# Mutating a minibinder against a Clostridium DUF4912 domain-containing protein

The target is a DUF4912 domain-containing protein from Clostridium.

Target sequence: MLQVDKSKIILMVQSANIVFCYFHISPIILKEFQDKYGEDAMINSKPALKIYCINNNIVTELETIFMHPLANNWYIHLDKAPMNLYVKIGRVLPDNSFVTFCISNIVTTPRKSQSEDKRVYYIDIFDDNK

Starting binder: DEEIELIPEMPGKDPNGEDATIMIFQVQLGETVYNAMVVMKDGRPRLNSVYDDDTLELVVDEDIIQRVVEVIREYLQ

Backbone model:
Amino acid sequence: MLQVDKSKIILMVQSANIVFCYFHISPIILKEFQDKYGEDAMINSKPALKIYCINNNIVTELETIFMHPLANNWYIHLDKAPMNLYVKIGRVLPDNSFVTFCISNIVTTPRKSQSEDKRVYYIDIFDDNK
Amino acid sequence: DEEIELIPEMPGKDPNGEDATIMIFQVQLGETVYNAMVVMKDGRPRLNSVYDDDTLELVVDEDIIQRVVEVIREYLQ
């Protein structure tokens, strides 16, 4: 049984420097947002992702990405690897404050390039030689 | 008991950083839903990773990974 009333944002590591995210924001959360910030809240705010890096137990905000209003996914490109990161999805208000709708899982990107990275399998779907 | 859904394809990169197409499959096995990322490069789909939709953790169980491969294979044929 599915429960799509909840907002969710999921990060999936694609490679050392690319993390794919996809998300769903429930109508309930959006109504609560409008109730709190007014009828024009959606018109006056911008949908955004805030990307956070965790390094040595210190959380640093890396970037705010403004998304297309109808987007349900986004590719996050990182300048460094490996990296521990998570994101918040929400809206930026006219006063530049951020209202968080939900927070993603934490992922760790692999080192660039070499060694077998156990966090990513690269299995040919049609290869019968297994 | 097994269901599969594909999210629309999108451009991305393979592990070497070269252009590829990304497909995200939601695969239900029993009561658990998995999110599987498949990288399509040169006509070859490869399973990149599988995440549990509830715990949001990377799946490392080889039996589950193998079953996910089989379900996706059947879908793509």
């Amino acid at each position: 049984m599915l429960q799509v009333d909840k907002s969710k944002i999921i990060l999936m590591v694609q490679s050392a420097n690319i993390v794919f995210c996809y998300f769903h924001i429930s109508p309930i959360i959006l109504k609560e947002f409008q109730d709190k910030y007014g009828e024009d809240a959606m018109i006056n705010s911008k949908p955004a992702l805030k990307i956070y890096c965790i390094n040595n137990n210190i959380v640093t905000e890396l970037e705010t990405i403004f998304m297309h209003p109808l987007a349900n996914n986004w590719y996050i490109h990182l300048d460094k690897a490996p990296m521990n990161l998570y994101v918040k999805i929400g809206r930026v208000l006219p006063d530049n404050s951020f209202v968080t709708f939900c927070i993603s899982n934490i992922v760790t990107t692999p080192r660039k390039s070499q060694s077998e990275d156990k966090r990513v399998y690269y299995i040919d779907i049609f290869d019968d030689n297994k | 008991d097994e269901e599969i859904e594909l999210i629309p394809e999108m451009p991305g990169k393979d592990p070497n950083g070269e252009d590829a197409t990304i497909m995200i499959f939601q695969v239900q096995l029993g009561e658990t839903v998995y999110n599987a990322m498949v990288v399509m490069k040169d006509g070859r789909p490869r399973l990149n990773s599988v995440y549990d939709d509830d715990t949001l953790e990377l799946v490392v169980d080889e039996d589950i990974i193998q079953r996910v491969v089989e379900v996706i294979r059947e879908y793509l044929q």

All structures and binding outcomes here are computed predictions, and none comes from an experiment.

## Candidate 1

In the binder, Pro11→Leu/Ile22→Leu/Arg46→Glu/Leu47→Arg changes two residues touching target Tyr75, an arginine salt-bridged to target Asp124, and a leucine whose backbone pairs with target Tyr122 and Ile123. It is predicted to bind worse than the starting design, our first baseline. No reliable pose emerges, but a glutamate near Asp124 could be repelled.

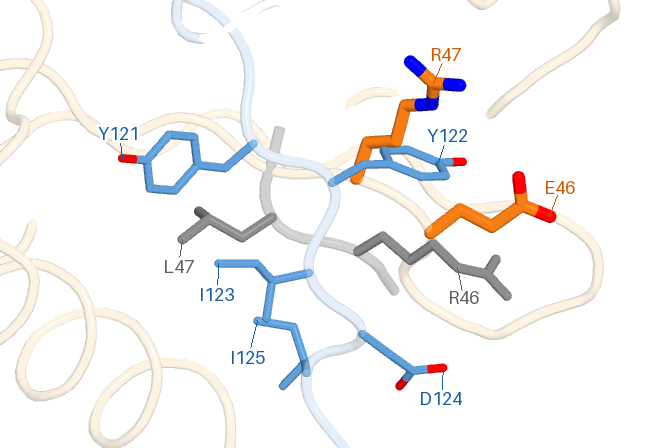
Leu47→Arg and Arg46→Glu, overlaid on the baseline pose near target Tyr122, Ile123 and Asp124, with old side chains gray, new ones orange and target residues blue. Each close-up shows one of several predicted models, with close polar atoms joined by dashes; the discussion ignores those that don't recur across predictions.

## Candidate 2

Met10→Gln/Gln66→Met replaces a methionine lying against target Phe20, Asn73 and Tyr75, and a glutamine grazing target Lys130. The pair is predicted to be neutral and is not kept. Of those contacts only Asn73 remains, suggesting that the methionine's aromatic packing is dispensable.

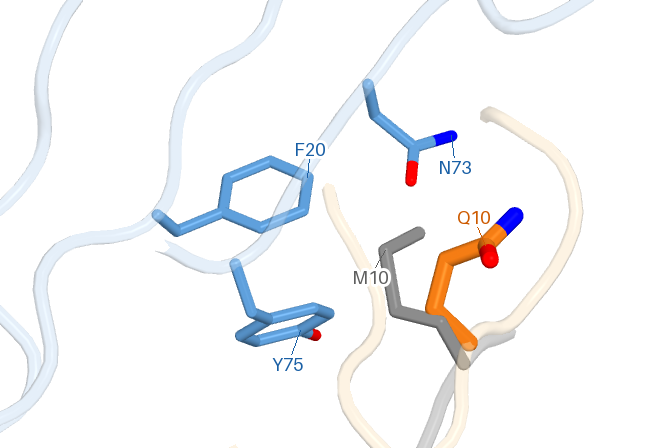
Met10→Gln beside target Phe20, Asn73 and Tyr75.

## Candidate 3

Val39→Tyr/Asn48→Asp/Asp53→Glu/Leu76→Ile alters residues contacting target Tyr122, Gln14, Lys8 and Phe126, respectively. The set is predicted to be deleterious, and its pose is uncertain. Binder Asn48 hydrogen-bonds to the target backbone at Val13 and Gln14, so aspartate's lack of a side-chain donor may contribute.

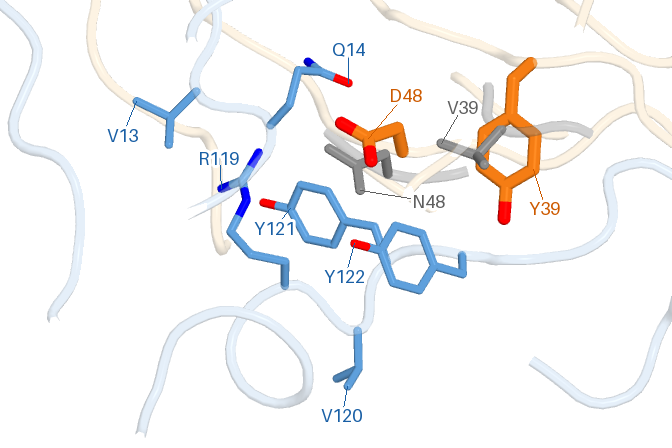
Asn48→Asp and Val39→Tyr near target Val13, Gln14 and Tyr122.

## Candidate 4

Next is Gln26→Glu/Pro45→Leu/Tyr51→Phe. The glutamine skims target Tyr22, the proline sits against target Ile125 and Phe126, and the tyrosine covers target Met12 while bonding to the Val13 backbone. Binding is predicted to be worse. Without a dependable pose, the contacts cannot tell us why.

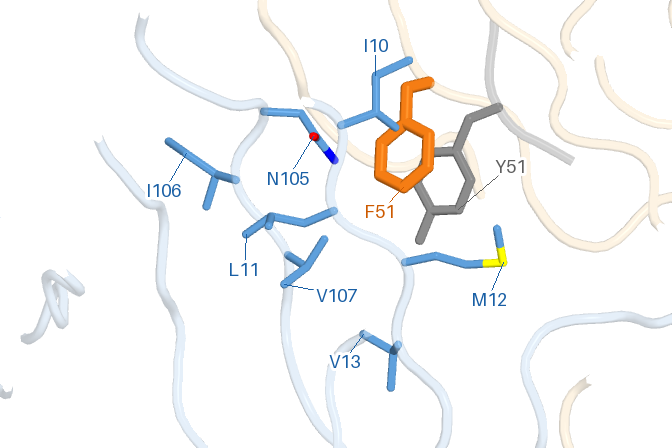
Tyr51→Phe near target Met12, Val13 and Val107.

## Candidate 5

Asn35→Ser/Leu47→Asn/Gln66→Arg/Val69→Ala changes residues that meet target Ile10 and Met12, Tyr122 and Ile123, Lys130 (faintly), and Ile125, in that order. This candidate is predicted to bind far worse. It cannot be placed confidently, though stripping hydrophobic bulk from both strand 4 and the helix may undermine the binding surface.

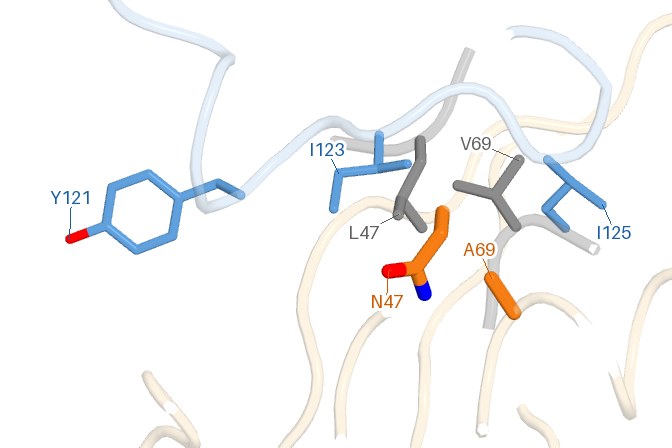
Leu47→Asn and Val69→Ala near target Tyr121, Ile123 and Ile125.

## Candidate 6

With Gln26→Pro/Leu58→Gln, the outgoing glutamine brushes target Tyr22 and the leucine rests on target Arg119. Predicted binding is about the same, so the baseline stays. Binder Gln58 adds a hydrogen bond to the Arg119 backbone, perhaps worth little because water can supply the same bond.

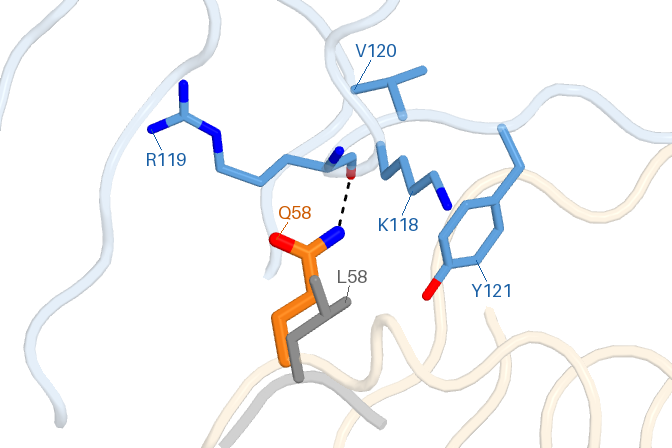
Leu58→Gln beside target Lys118 and Arg119.

## Candidate 7

Consider Pro8→Met/Asn35→Arg/Met37→Leu/Leu58→Gln. The proline has no stable contact, the asparagine touches target Ile10 and Met12, the methionine spans target Met12, Gln14 and Phe20, and the leucine meets target Arg119. The combination is predicted to bind far better and becomes the baseline.

The pose shifts. Binder Met8 on strand 1 packs against target Tyr22, while binder Arg35 on strand 3 hydrogen-bonds to it. Binder Leu37 retains target Phe20, and binder Gln58 makes only glancing contacts. Engaging tyrosine's hydrophobic and polar character together plausibly helps, although no mutation is isolated.

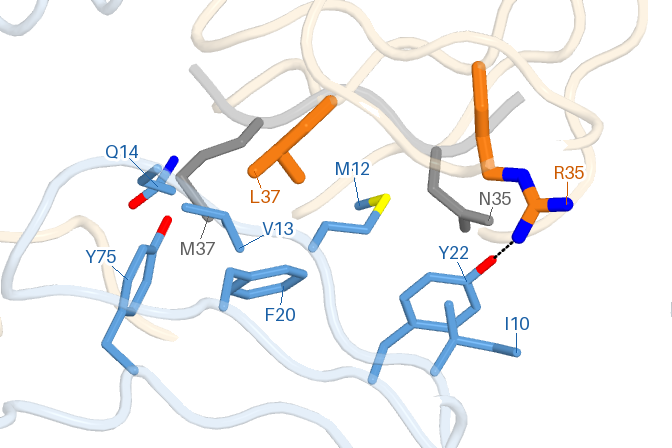
Met37→Leu and Asn35→Arg near target Met12, Phe20 and Tyr22.

## Candidate 8

Met10→Asp/Ser49→Ala replaces a methionine now lying against target Tyr22, Asn72 and Asn73, and a serine just reaching target Gln14. The pair is predicted to be beneficial and is carried forward.

Binder Asp10 hydrogen-bonds to target Asn72, binder Ala49 has no lasting contact, and binder Asn48 trades a hydrogen bond with target Gln14 for one with Tyr75. A carboxylate probably suits this asparagine-rich patch, since amides offer it donors, but the alanine may also contribute.

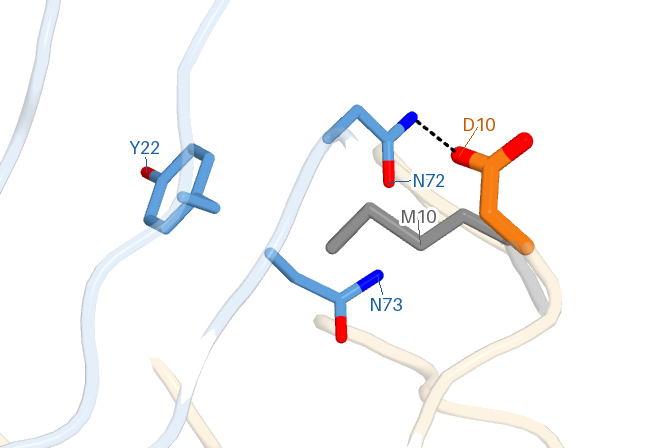
Met10→Asp beside target Tyr22, Asn72 and Asn73.

## Candidate 9

Asp10→Ser/Ile22→Ser/Leu37→Ser/Asn48→Tyr changes the hydrogen-bond partners of target Asn72 and Tyr75, plus two aliphatic residues covering target Phe20. Binding is predicted to be far worse. Binder Ser10 and Ser22 bond to target Asn72 and Asn73, but the serines scarcely reach Phe20, and the Tyr75 bond disappears. Lost hydrophobic cover is a likely cause, even though binder Ile24 moves onto that ring.

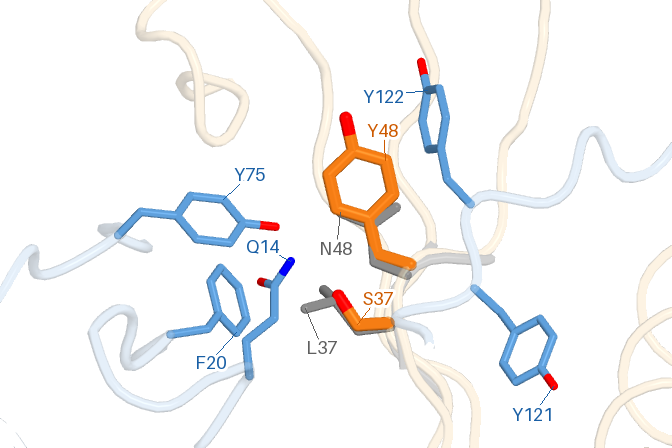
Asn48→Tyr and Leu37→Ser near target Phe20, Tyr75 and Tyr122.

## Candidate 10

In Ile7→Val/Arg73→Ala, the isoleucine grazes target Tyr22, while the arginine lies over target Ile125 and Phe126 and bonds to the Ile125 backbone. The change is predicted to be neutral and is not adopted. Binder Ala73 keeps only Phe126, so the arginine's bond seems expendable, or is offset by binder Arg46 regaining its salt bridge to target Asp124.

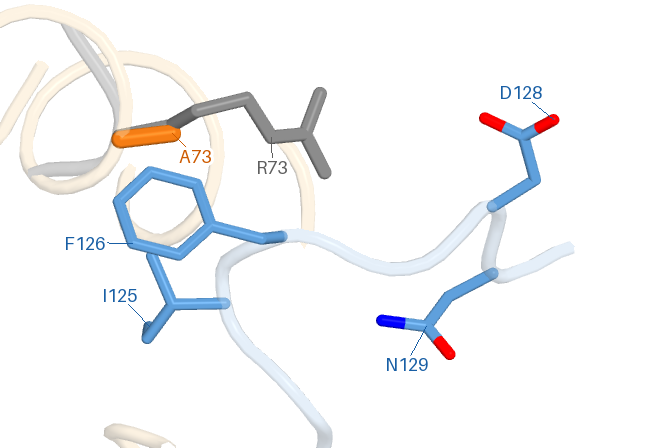
Arg73→Ala beside target Ile125, Phe126 and Asp128.

## Candidate 11

Arg35→Asp/Leu37→Met/Arg46→Ser alters the partners of target Tyr22, Phe20, and Ile123 and Asp124, respectively. It is predicted to bind worse. Binder Met37 touches more of the target, but binder Asp35 loses the Tyr22 bond and binder Ser46 reaches only target Tyr122. The short replacements probably lack the reach of the arginines.

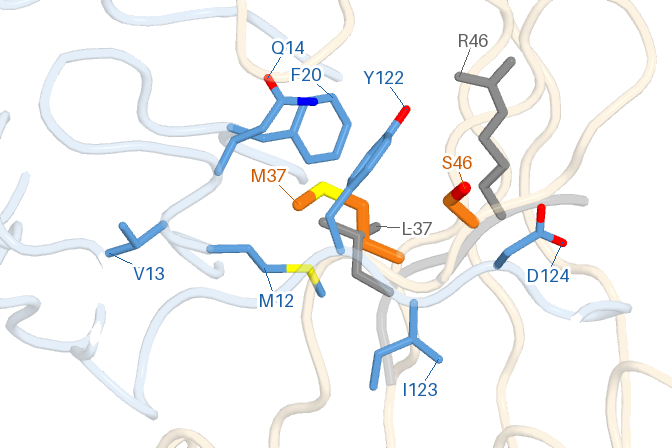
Leu37→Met and Arg46→Ser near target Met12, Phe20, Tyr122 and Asp124.

## Candidate 12

Asp14→Lys/Leu47→Ile/Gln77→Phe involves marginal contacts with target Tyr75 and Phe126, and the leucine's backbone pairing with target Ile123. These mutations are predicted to be deleterious together. The pairing survives, binder Ile47 gains target Ile125, and binder Phe77 settles against Phe126, so the contacts do not explain the result.

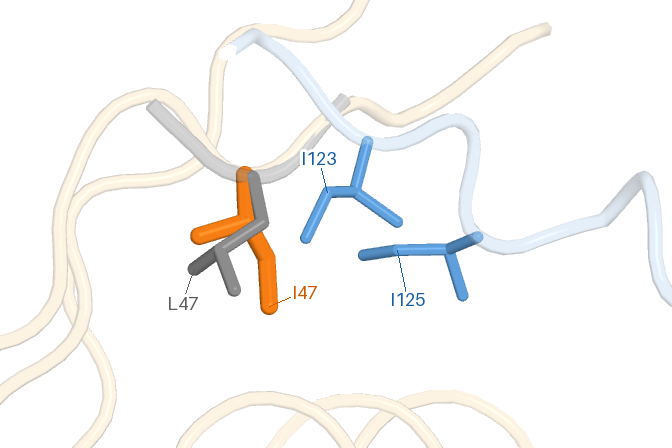
Leu47→Ile beside target Ile123 and Ile125.

## Candidate 13

For Ile22→Val/Ala49→Thr/Glu62→Ser, the isoleucine contacts target Phe20 and Asn73, the alanine has no consistent partner, and the glutamate skims target Tyr121. Predicted binding is worse. Binder Val22 keeps both neighbors and binder Thr49 touches the target only lightly. Binder Pro15 loses its backbone bond to target His77, which might reflect poorer seating.

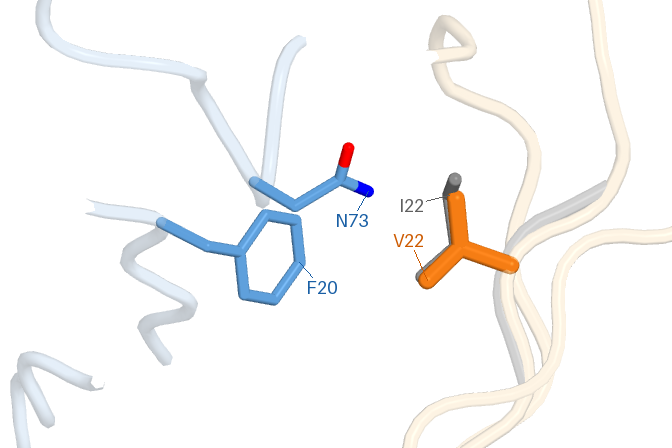
Ile22→Val beside target Phe20 and Asn73.

## Candidate 14

Leu37→Phe/Val50→Thr changes a leucine on target Phe20 and a valine with no stable target contact. The pair is predicted to bind far worse. Binder Phe37 reaches target Met12, Phe20 and Tyr22, while binder Thr50 stays uninvolved. The ring may crowd this patch, or threonine may disturb the binder's own packing.

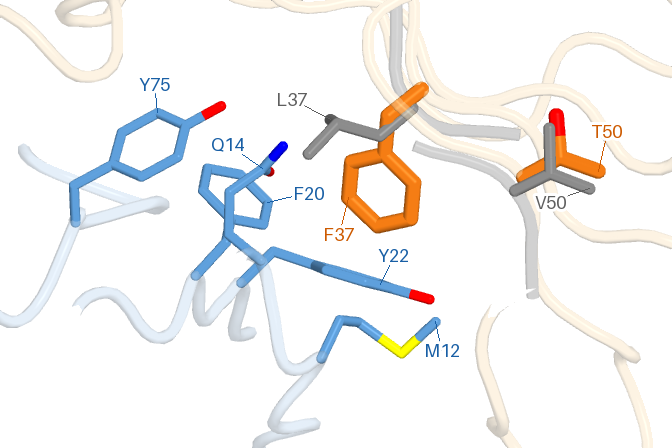
Leu37→Phe and Val50→Thr with target Met12, Phe20 and Tyr22.

## Candidate 15

In Pro11→Leu/Arg46→Glu/Leu47→Ser, the proline's backbone bonds to target Asn73, and the other two residues run along target Ile123 and Asp124. The set is predicted to be deleterious. The Asn73 bond persists, but backbone pairing with target Ile123 and Ile125 is lost. Strand 4 seems to loosen, possibly because binder Glu46 repels Asp124.

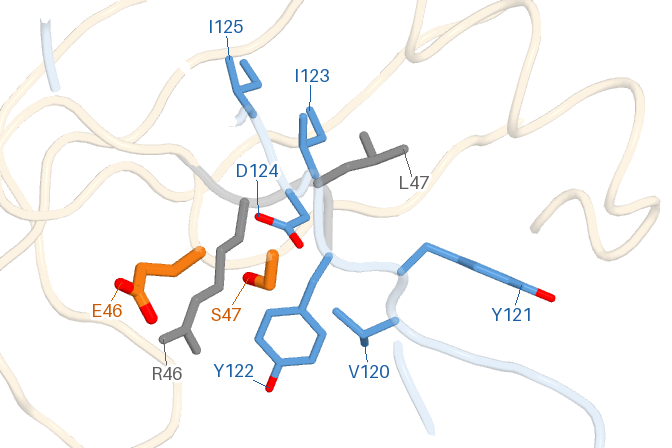
Leu47→Ser and Arg46→Glu along target Tyr122 through Ile125.

## Candidate 16

Tyr51→Phe/Glu62→Ser/Ile65→Val/Val69→Ser changes the tyrosine on target Met12 and Val13, two helix residues grazing target Tyr121 and Ile123, and a valine against target Ile123 and Ile125. The candidate is predicted to bind worse. Binder Phe51 keeps its packing without the hydrogen bond to Val13, and binder Ser69 hardly reaches either isoleucine. A small polar residue probably suits that greasy surface poorly.

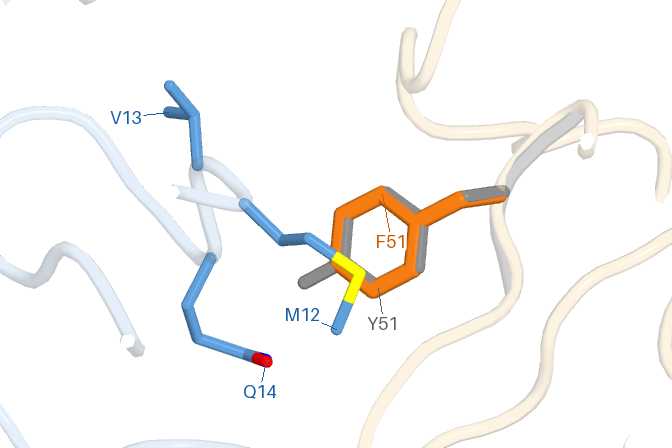
Tyr51→Phe beside target Met12, Val13 and Gln14.

## Candidate 17

Pro15→Met/Leu47→Met/Ile72→Met replaces residues contacting target Tyr75 and His77, Ile123, and Ile125, respectively. The result is predicted to be neutral, leaving the baseline in place. Binder Met15 adds target Gln14, Ile18 and Tyr122, and binder Met47 gains Ile125 as binder Met72 withdraws from it. The gains and losses may cancel.

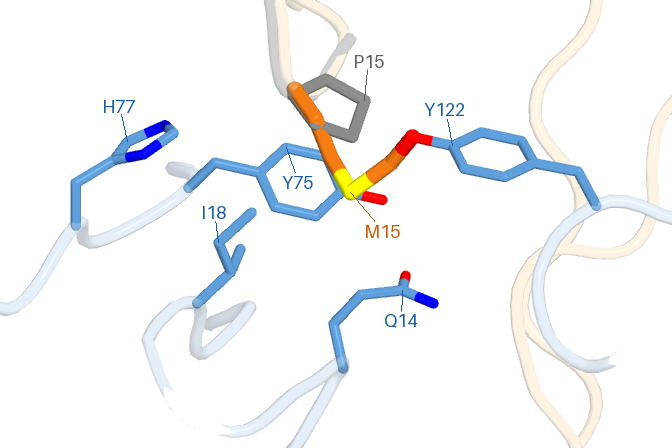
Pro15→Met among target Gln14, Ile18, Tyr75, His77 and Tyr122.

## Candidate 18

In Asp10→Glu/Tyr51→Val/Ile65→Val, the aspartate bonds to target Asn72, the tyrosine covers target Met12 and bonds to the Val13 backbone, and the isoleucine brushes target Ile123. The trio is predicted to bind better and becomes the baseline.

Binder Glu10 keeps the Asn72 bond, binder Val51 retains only Met12, and binder Val65 remains peripheral. Binder Leu37 now reaches Met12 too, and binder Leu56 moves onto target Ile10 and Asn105. A compact, strand-favoring valine may let its neighbors settle better, and the tyrosine's hydrogen bond appears unnecessary.

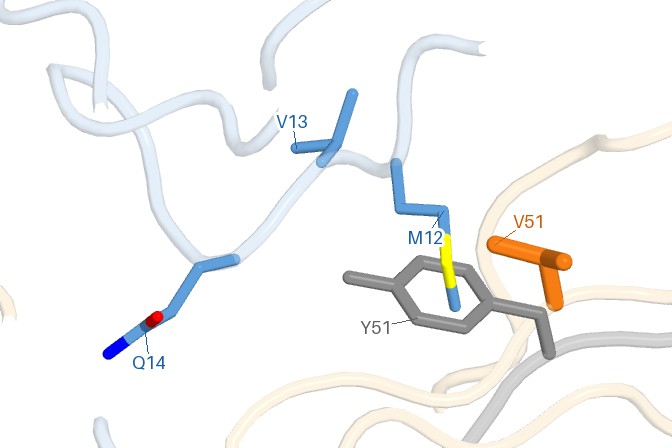
Tyr51→Val beside target Met12, Val13 and Gln14.

## Candidate 19

Met8→Glu/Arg35→Leu/Arg46→Tyr/Ala49→Thr changes two partners of target Tyr22, the salt bridge to target Asp124, and an alanine now against target Met12 and Gln14. It is predicted to be strongly deleterious. The pose shifts, and binder Glu8 bonds to target Tyr22 and Asn72 while binder Glu10 loses Asn72. Binder Leu35 makes little contact, and binder Tyr46 packs without a salt bridge. Losing both arginines' polar interactions may be responsible.

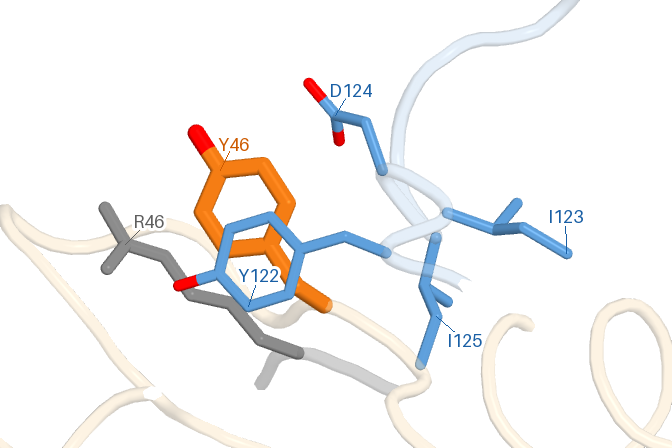
Arg46→Tyr along target Tyr122 through Ile125.

## What the predictions favor

The best design is candidate 18, which accumulates the mutations of candidates 7, 8 and 18 and is predicted to bind far better than the start.

Final binder: DEEIELIMEEPGKDPNGEDATIMIFQVQLGETVYRALVVMKDGRPRLNAVVDDDTLEQVVDEDIVQRVVEVIREYLQ

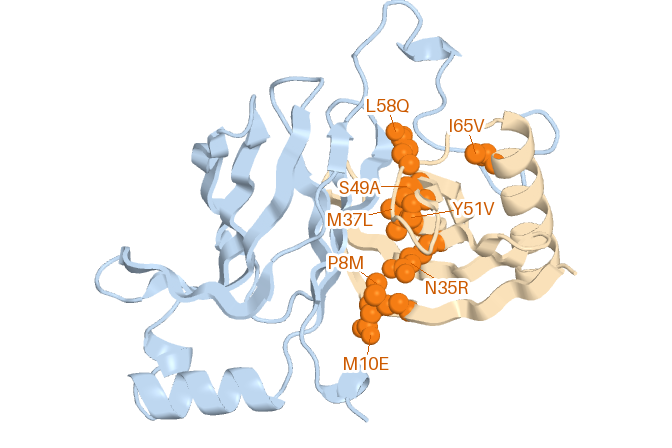
The final complex, with the target pale blue, the binder pale orange and side chains that differ from the start as orange spheres.

Because mutations always come in groups, preferences at single positions are inferences. Around target Met12, Phe20 and Tyr22, the predictions favor nonaromatic hydrophobic side chains: binder Met8, Ile22, Leu37 and Val51, with a small Ala49. Polar partners border that patch, with binder Arg35 bonding to target Tyr22, an acidic residue at binder position 10 to target Asn72, and binder Asn48 to target Gln14 and Tyr75.

Along target Ile123 through Phe126, the favored designs preserve backbone pairing through binder Pro45 and Leu47, with binder Arg46 facing target Asp124. Binder Val69, Ile72 and Leu76 supply hydrophobic cover from the helix.

The predictions argue against acidic residues at binder position 46, polar ones at 47 or 69, serine or phenylalanine at 37, threonine at 49, and replacing Arg35. Extra contacts alone are a poor guide, since several candidates add them with no gain in predicted binding.